# Side-chain changes in a minibinder against a C-GCAxxG-C-C family protein

A histidine on one helix of the target meets two side chains of the starting binder, one through packing and the other through a hydrogen bond. The rest of the site mixes aliphatic, amide and acidic residues on helices and loops. The target is a C-GCAxxG-C-C family protein from Erysipelotrichaceae, and the binder is a helical minibinder of 91 residues. All structures and outcomes here are computational predictions, untested by experiment.

Target sequence: MSESLLEINVKHHYQNNNYNCAETMIMACNDTFQLNLPEYTSKLMAGFGSGLYTGNLCGALVGCTSALSFMMVESKAHETEKLPYAQRLLVRNFRTLLTDTQCAKLKSIHHTQEERCLPTVLLAAKALNQTLAQLQEDGLLKAEYDYSSLQG

Starting binder sequence: SARFYRESLAAIEALAREMAGKDIPTIHAAFEKLARQIRAEKRRLERQIGDPAELEELRRQYRVLQREKLRQRNQLLVEAHQREEARARRQ

Backbone model:
Amino acid sequence: MSESLLEINVKHHYQNNNYNCAETMIMACNDTFQLNLPEYTSKLMAGFGSGLYTGNLCGALVGCTSALSFMMVESKAHETEKLPYAQRLLVRNFRTLLTDTQCAKLKSIHHTQEERCLPTVLLAAKALNQTLAQLQEDGLLKAEYDYSSLQG
Amino acid sequence: SARFYRESLAAIEALAREMAGKDIPTIHAAFEKLARQIRAEKRRLERQIGDPAELEELRRQYRVLQREKLRQRNQLLVEAHQREEARARRQ
Repeated sequence: MSESLLEINVKHHYQNNNYNCAETMIMACNDTFQLNLPEYTSKLMAGFGSGLYTGNLCGALVGCTSALSFMMVESKAHETEKLPYAQRLLVRNFRTLLTDTQCAKLKSIHHTQEERCLPTVLLAAKALNQTLAQLQEDGLLKAEYDYSSLQG
Repeated sequence: SARFYRESLAAIEALAREMAGKDIPTIHAAFEKLARQIRAEKRRLERQIGDPAELEELRRQYRVLQREKLRQRNQLLVEAHQREEARARRQ
């Protein structure tokens, strides 16, 4: 019954802004954590819908990864020592809630005509929140964003 | 430029007061409308400003306004969700 702010924003973007799962996730993160992303950011996500439009890697996970990278990386991936740890944690939490990272398998479990992939994107949001809460506790997120929604 | 910031901030604060107690779709629609108005005014001013320092200040003001707008909207959305959950619990 209780929904996080990220889940509220995911629903809004997915249901009302005609975004795919990747676009939805990055824009919901932008709103929730006040990332101040450039307006063109959703264009960078567009190609990740429907598992790269081949049923492969889930677009919601790509959106989560993109937001996580932005919240951790100051300059470059190779200068962000804990990024591989953080990404592995995200994928682990994602698999715990969704079991698989492949779009085709997730659709067979969660997709309906009425809701489409909304259940998948909401579970991805839960996985991302769990990951961010752990990373915030460890002091690994950049300080300038709004993490107040992560507090229970 | 100072007038833009003052008036936009006042509009954000007034809208937040007006939206208290409203449902989630109403809050989203109101803040999206205000966002379009603030952006349109920012773009109008950008076309008039030639001084690079003045232009950078306008853009800084816009970033601060965006942050405050989202803070107010997000708080309202959480409160609206809590009201919806409390209502559902009673039913």

Each trial alters the best design so far, initially the starting binder, and its changes are carried forward only if predicted affinity is higher.

## Alanine in place of Arg63

Arg63, on the binder's third helix, only grazes target Asn36. With alanine in its place, computed binding is essentially unchanged. Alanine stays just as marginal, and although binder Val78 loses its packing against target Leu5, the long arginine appears dispensable.

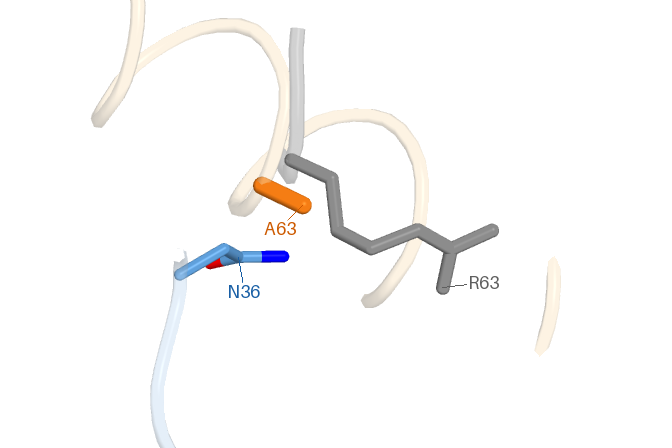
Alanine in place of Arg63 near target Asn36, with the old side chain gray, the new one orange and target residues blue. In every panel, a dashed line is a polar contact in that particular model; the description keeps to bonds found in a majority of the models.

## Tyrosine in place of His81

Further along that helix, His81 rests against target Glu3 and Ile8 and hydrogen bonds to the Glu3 backbone. Predicted affinity is lower with tyrosine. The variant cannot be placed reliably, but the longer ring may be unable to reproduce the backbone bond.

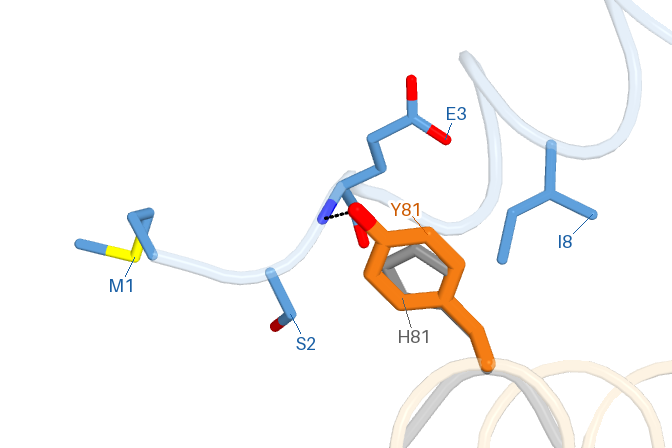
Tyrosine in place of His81, with target Met1, Ser2, Glu3 and Ile8.

## Tyrosine in place of Arg73

Arg73, on the third helix, hydrogen bonds to target Asn9 and lies against Asp31 in a salt bridge. When tyrosine replaces it, computed binding goes down sharply. The new contacts are uncertain; a rigid, bulky ring plausibly fits poorly among these polar groups.

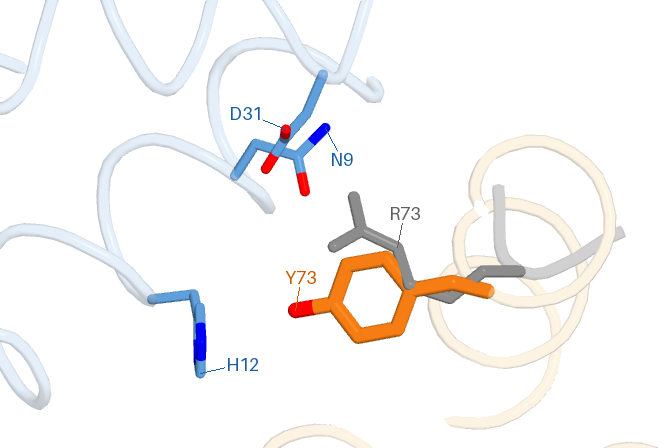
Tyrosine in place of Arg73, with target Asn9, His12 and Asp31.

## Alanine in place of Glu32

On the binder's second helix, Glu32 hydrogen bonds to target His12. Predicted affinity is lower with alanine. No dependable structure emerges, but a methyl group cannot form that bond, which probably accounts for the loss.

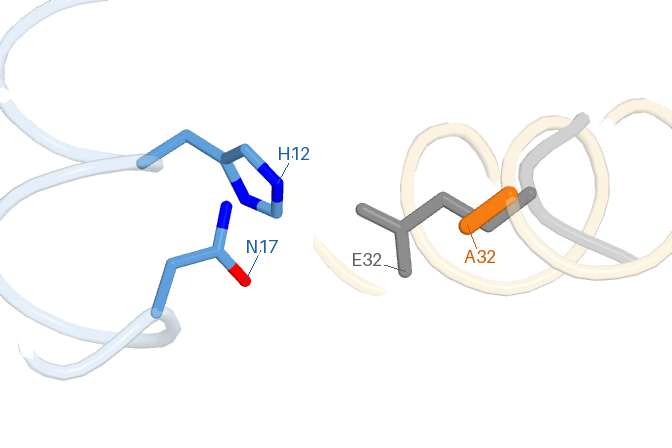
Alanine in place of Glu32, with target His12 and Asn17.

## Arginine in place of Glu32

This trial reverses the charge of the same partner of target His12. Computed binding goes down steeply, and the binder's placement is unresolved. Arginine presumably does more harm than alanine because it adds bulk and positive charge while also removing the hydrogen bond acceptor.

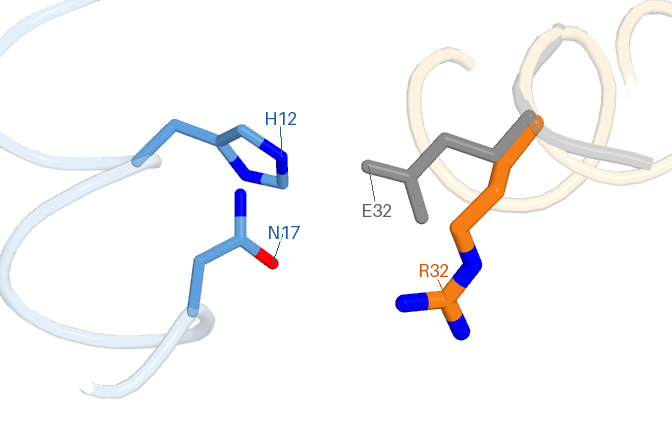
Arginine in place of Glu32, overlaid on the earlier design's pose, with target His12 and Asn17.

## Glutamate in place of His28

One turn away, binder His28 leans against target His12. With glutamate here, predicted affinity is much lower. The complex is too uncertain to read, though a flexible, charged chain is probably a poor substitute for a ring's flat packing surface.

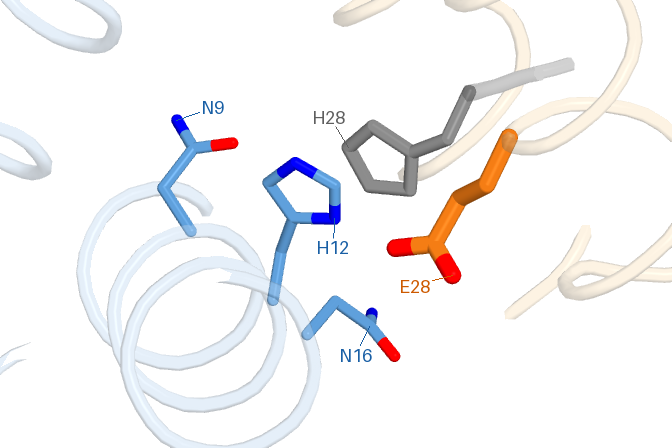
Glutamate in place of His28, with target Asn9, His12 and Asn16.

## Leucine in place of Arg67

Arg67, on the third helix, has only glancing contact with target Gln34. Leucine leaves computed binding about level. It settles against Gln34 while binder Leu70 loses that contact, so one interaction may simply replace another.

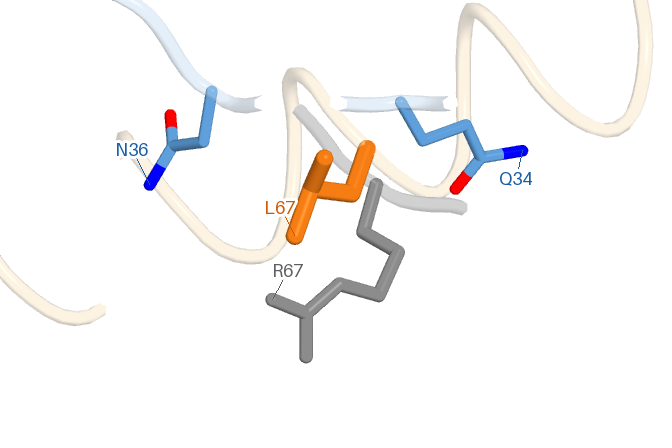
Leucine in place of Arg67, with target Gln34 and Asn36.

## Phenylalanine in place of Leu70 and aspartate in place of Glu85

On the third helix, Leu70 covers target Asp31 and Gln34, while Glu85 meets target Met1 and Ser2. Changing both makes predicted affinity far lower, with no trustworthy arrangement of the chains. The ring may crowd its neighbors, or the shorter acid may lose reach; the trial cannot separate these effects.

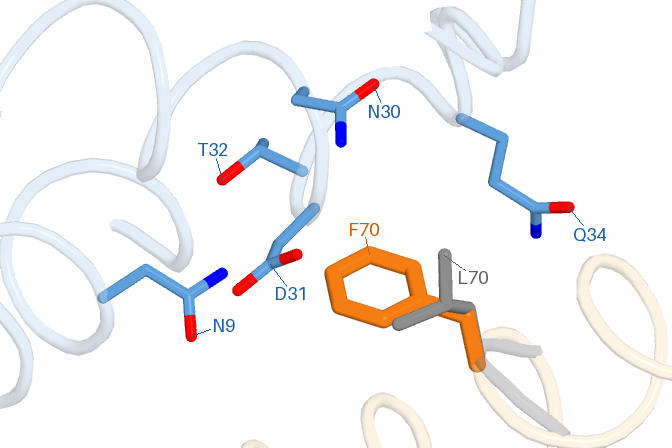
Phenylalanine in place of Leu70, overlaid on the earlier design's pose, with target residues including Asp31 and Gln34.

## Histidine in place of Tyr62 and asparagine in place of Arg73

Tyr62, also on the third helix, brushes target Glu39, and Arg73 links target Asn9 and Asp31. Computed binding goes down for this pair. Both side chains become smaller, but without a reliable structure or separate tests, the cause remains open.

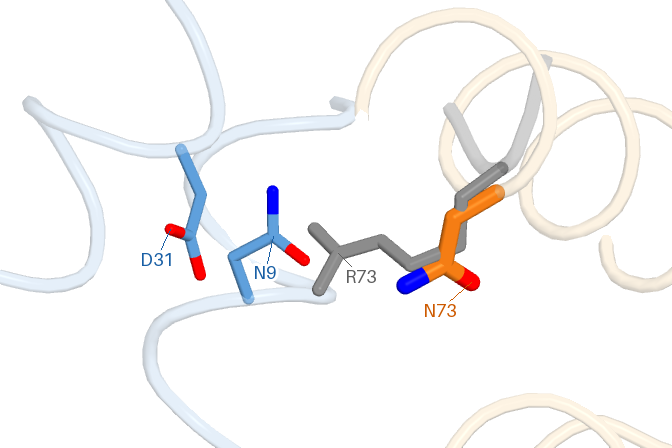
Asparagine in place of Arg73, with target Asn9 and Asp31.

## Aspartate in place of Glu32 and isoleucine in place of Leu70

These changes shorten the acid bonded to target His12 and move the branch point of the side chain covering target Asp31 and Gln34. Predicted affinity is higher, and both enter the best design so far.

The new residues keep their predecessors' contacts. Elsewhere, binder Leu77 gains packing against target Leu5 and binder Glu85 hydrogen bonds to target Ser2, while Arg73 loses its bond to target Asn9 and its packing against Asp31. The pair may reseat the helices slightly, though neither change can be credited alone.

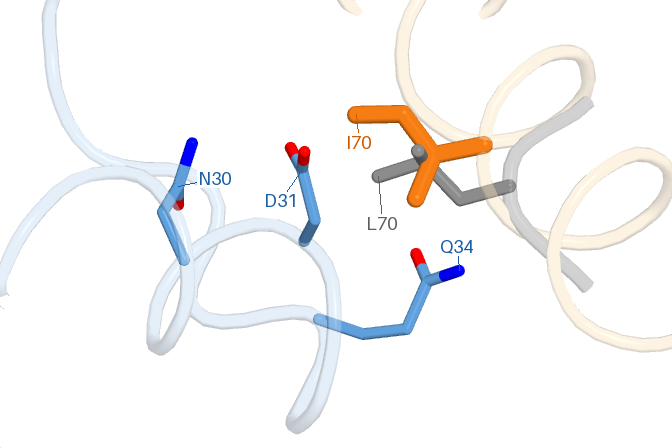
Isoleucine in place of Leu70, with target Asn30, Asp31 and Gln34.

## Arginine in place of Gln66 and leucine in place of Ile70

Gln66, on the third helix, scarcely reaches target Glu39, and Ile70 sits against target Asp31 and Gln34. With both replaced, computed binding goes down markedly. Arg66 only skims target Asn30, Asn36, Leu37 and Glu39. Leu70 holds Asp31 but not Gln34, and binder Arg73 regains its bond to target Asn9. This suggests a partial reversal of the reseating, although these modest shifts hardly explain so large a loss.

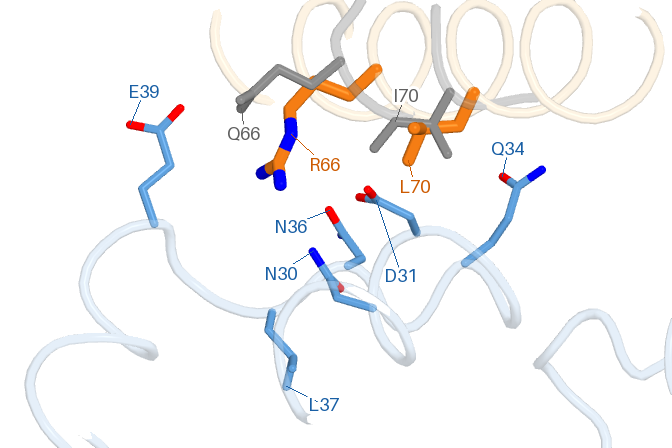
Leucine in place of Ile70 and arginine in place of Gln66, with target residues including Asp31, Gln34 and Glu39.

## Arginine in place of Gln66 and asparagine in place of Arg73

Gln66, at the fringe of target Glu39, now changes together with Arg73, which retains just its salt bridge to target Asp31. Computed binding goes up, and both changes are carried forward.

Arg66 lies along target Glu39, forms a salt bridge with it and hydrogen bonds to the Leu37 backbone. Asn73 has no persistent partner, but binder His28 and Asn74 gain hydrogen bonds to target Asn9, and His28 also reaches Ile8. A smaller residue at 73 may let these neighbors approach. Arginine suits the acidic loop, yet the preceding trial suggests that its value depends on what occupies positions 70 and 73.

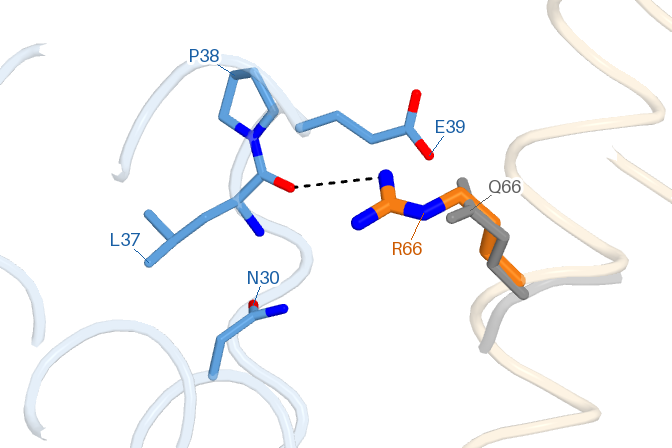
Arginine in place of Gln66, with target Asn30, Leu37, Pro38 and Glu39.

## Phenylalanine in place of His28

Binder His28 now touches target Ile8 and His12 and hydrogen bonds to Asn9. Predicted affinity is higher with phenylalanine, which joins the best design so far. The new ring gives up the hydrogen bond but keeps both packing partners. Together with the glutamate result, this suggests that a nonpolar aromatic surface matters more here than polar bonding.

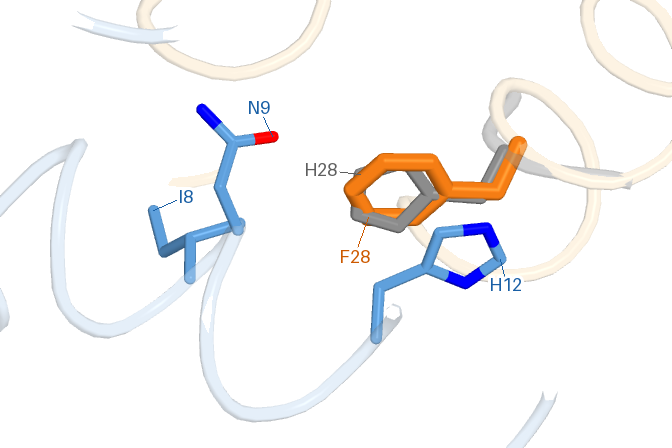
Phenylalanine in place of His28, with target Ile8, Asn9 and His12.

## Methionine in place of Lys42 and glutamate in place of Gln48

Neither of these second-helix residues consistently touches the target. Predicted affinity is about the same after the changes, so they are not kept. Binder Val78 gains contact with target Met1, but the new side chains remain unengaged, which probably explains the neutral result.

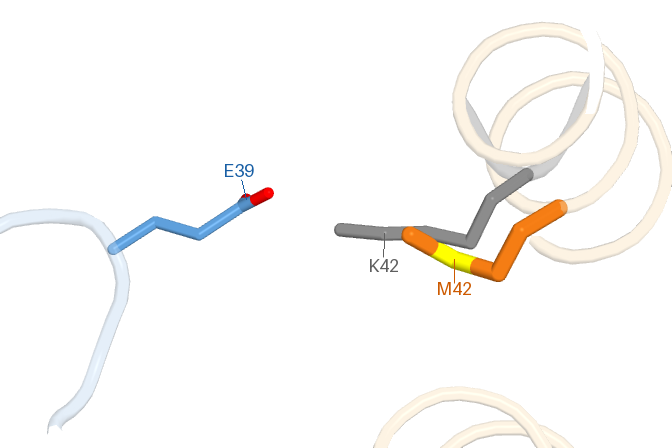
Methionine in place of Lys42, with target Glu39.

## Leucine in place of Phe28 and threonine in place of Asn74

Phe28 lies against target Ile8 and His12, while Asn74, on the third helix, touches target Leu5 and hydrogen bonds to Asn9 and the Asp31 backbone. Computed binding goes down greatly when both change, leaving the geometry in doubt. Leucine lacks a flat ring and threonine lacks an amide to span two partners; either could be responsible.

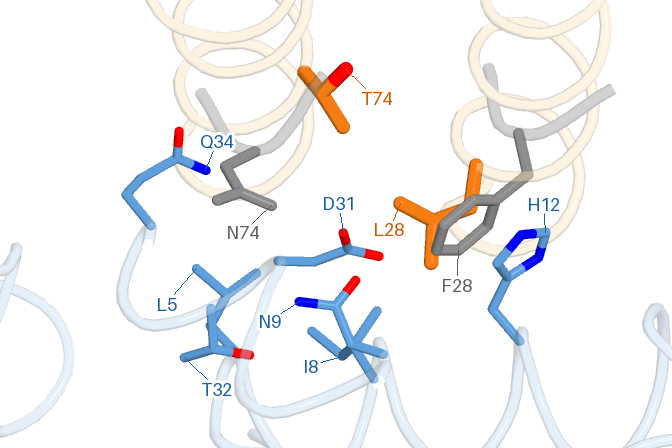
Leucine in place of Phe28 and threonine in place of Asn74, with target residues including Leu5, Ile8, Asn9, His12 and Asp31.

## Methionine in place of Tyr62 and glutamine in place of Arg63

By now, binder Tyr62 both packs against and hydrogen bonds to target Glu39, whereas Arg63 still only grazes target Asn36. The double change gives lower predicted affinity and is dropped. Met62 makes no lasting contact, Gln63 stays peripheral, and Arg66 loses its bond to the target's Leu37 backbone. Since alanine is tolerated at 63 in the starting binder, loss of the tyrosine is the likelier cause, though it is not isolated.

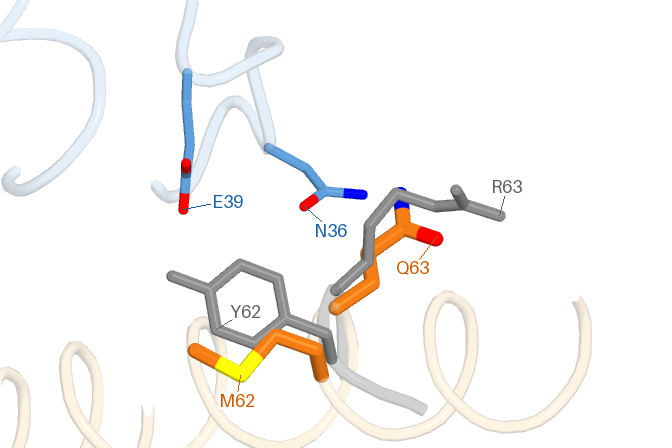
Methionine in place of Tyr62 and glutamine in place of Arg63, with target Asn36 and Glu39.

## The resulting design and the target's preferences

The best design overall differs from the start by Phe28, Asp32, Arg66, Ile70 and Asn73. Its predicted affinity is much higher, and its interface is modelled with confidence.

Final binder sequence: SARFYRESLAAIEALAREMAGKDIPTIFAAFDKLARQIRAEKRRLERQIGDPAELEELRRQYRVLRREKIRQNNQLLVEAHQREEARARRQ

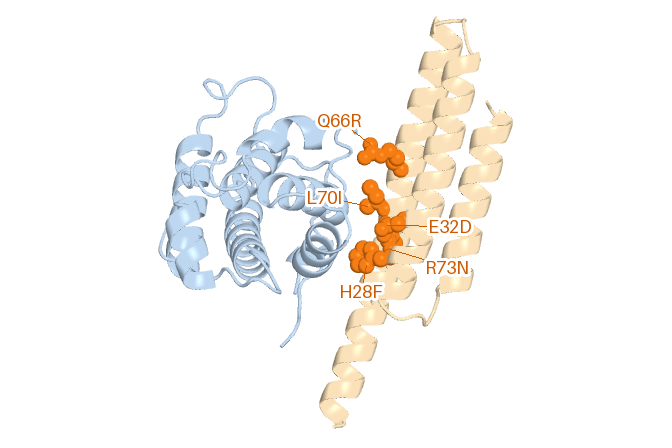
The final complex, with the target pale blue, the binder pale orange and side chains that differ from the start as orange spheres.

Around target His12, the predictions favor a nonpolar aromatic ring at binder position 28, which also covers target Ile8, and an acidic hydrogen bond acceptor at 32. Around target Glu39, they favor positive charge and hydrogen bond donors, supplied by binder Arg39, Tyr62 and Arg66, the last in combination with isoleucine at 70 and the small asparagine at 73.

The amide of binder Asn74 links target Asn9 to the Asp31 backbone, and the aliphatic Leu77 and Val78 cover target Leu5. Binder His81 and Glu85 hold the target's amino-terminal segment through hydrogen bonds. Binder positions 42, 48, 63 and 67 appear more tolerant.

The predictions disfavor glutamate at 28, alanine or arginine at 32, and tyrosine at 73 or 81. Paired changes also counsel caution about phenylalanine or a return to leucine at 70, and about replacing Phe28, Tyr62 or Asn74.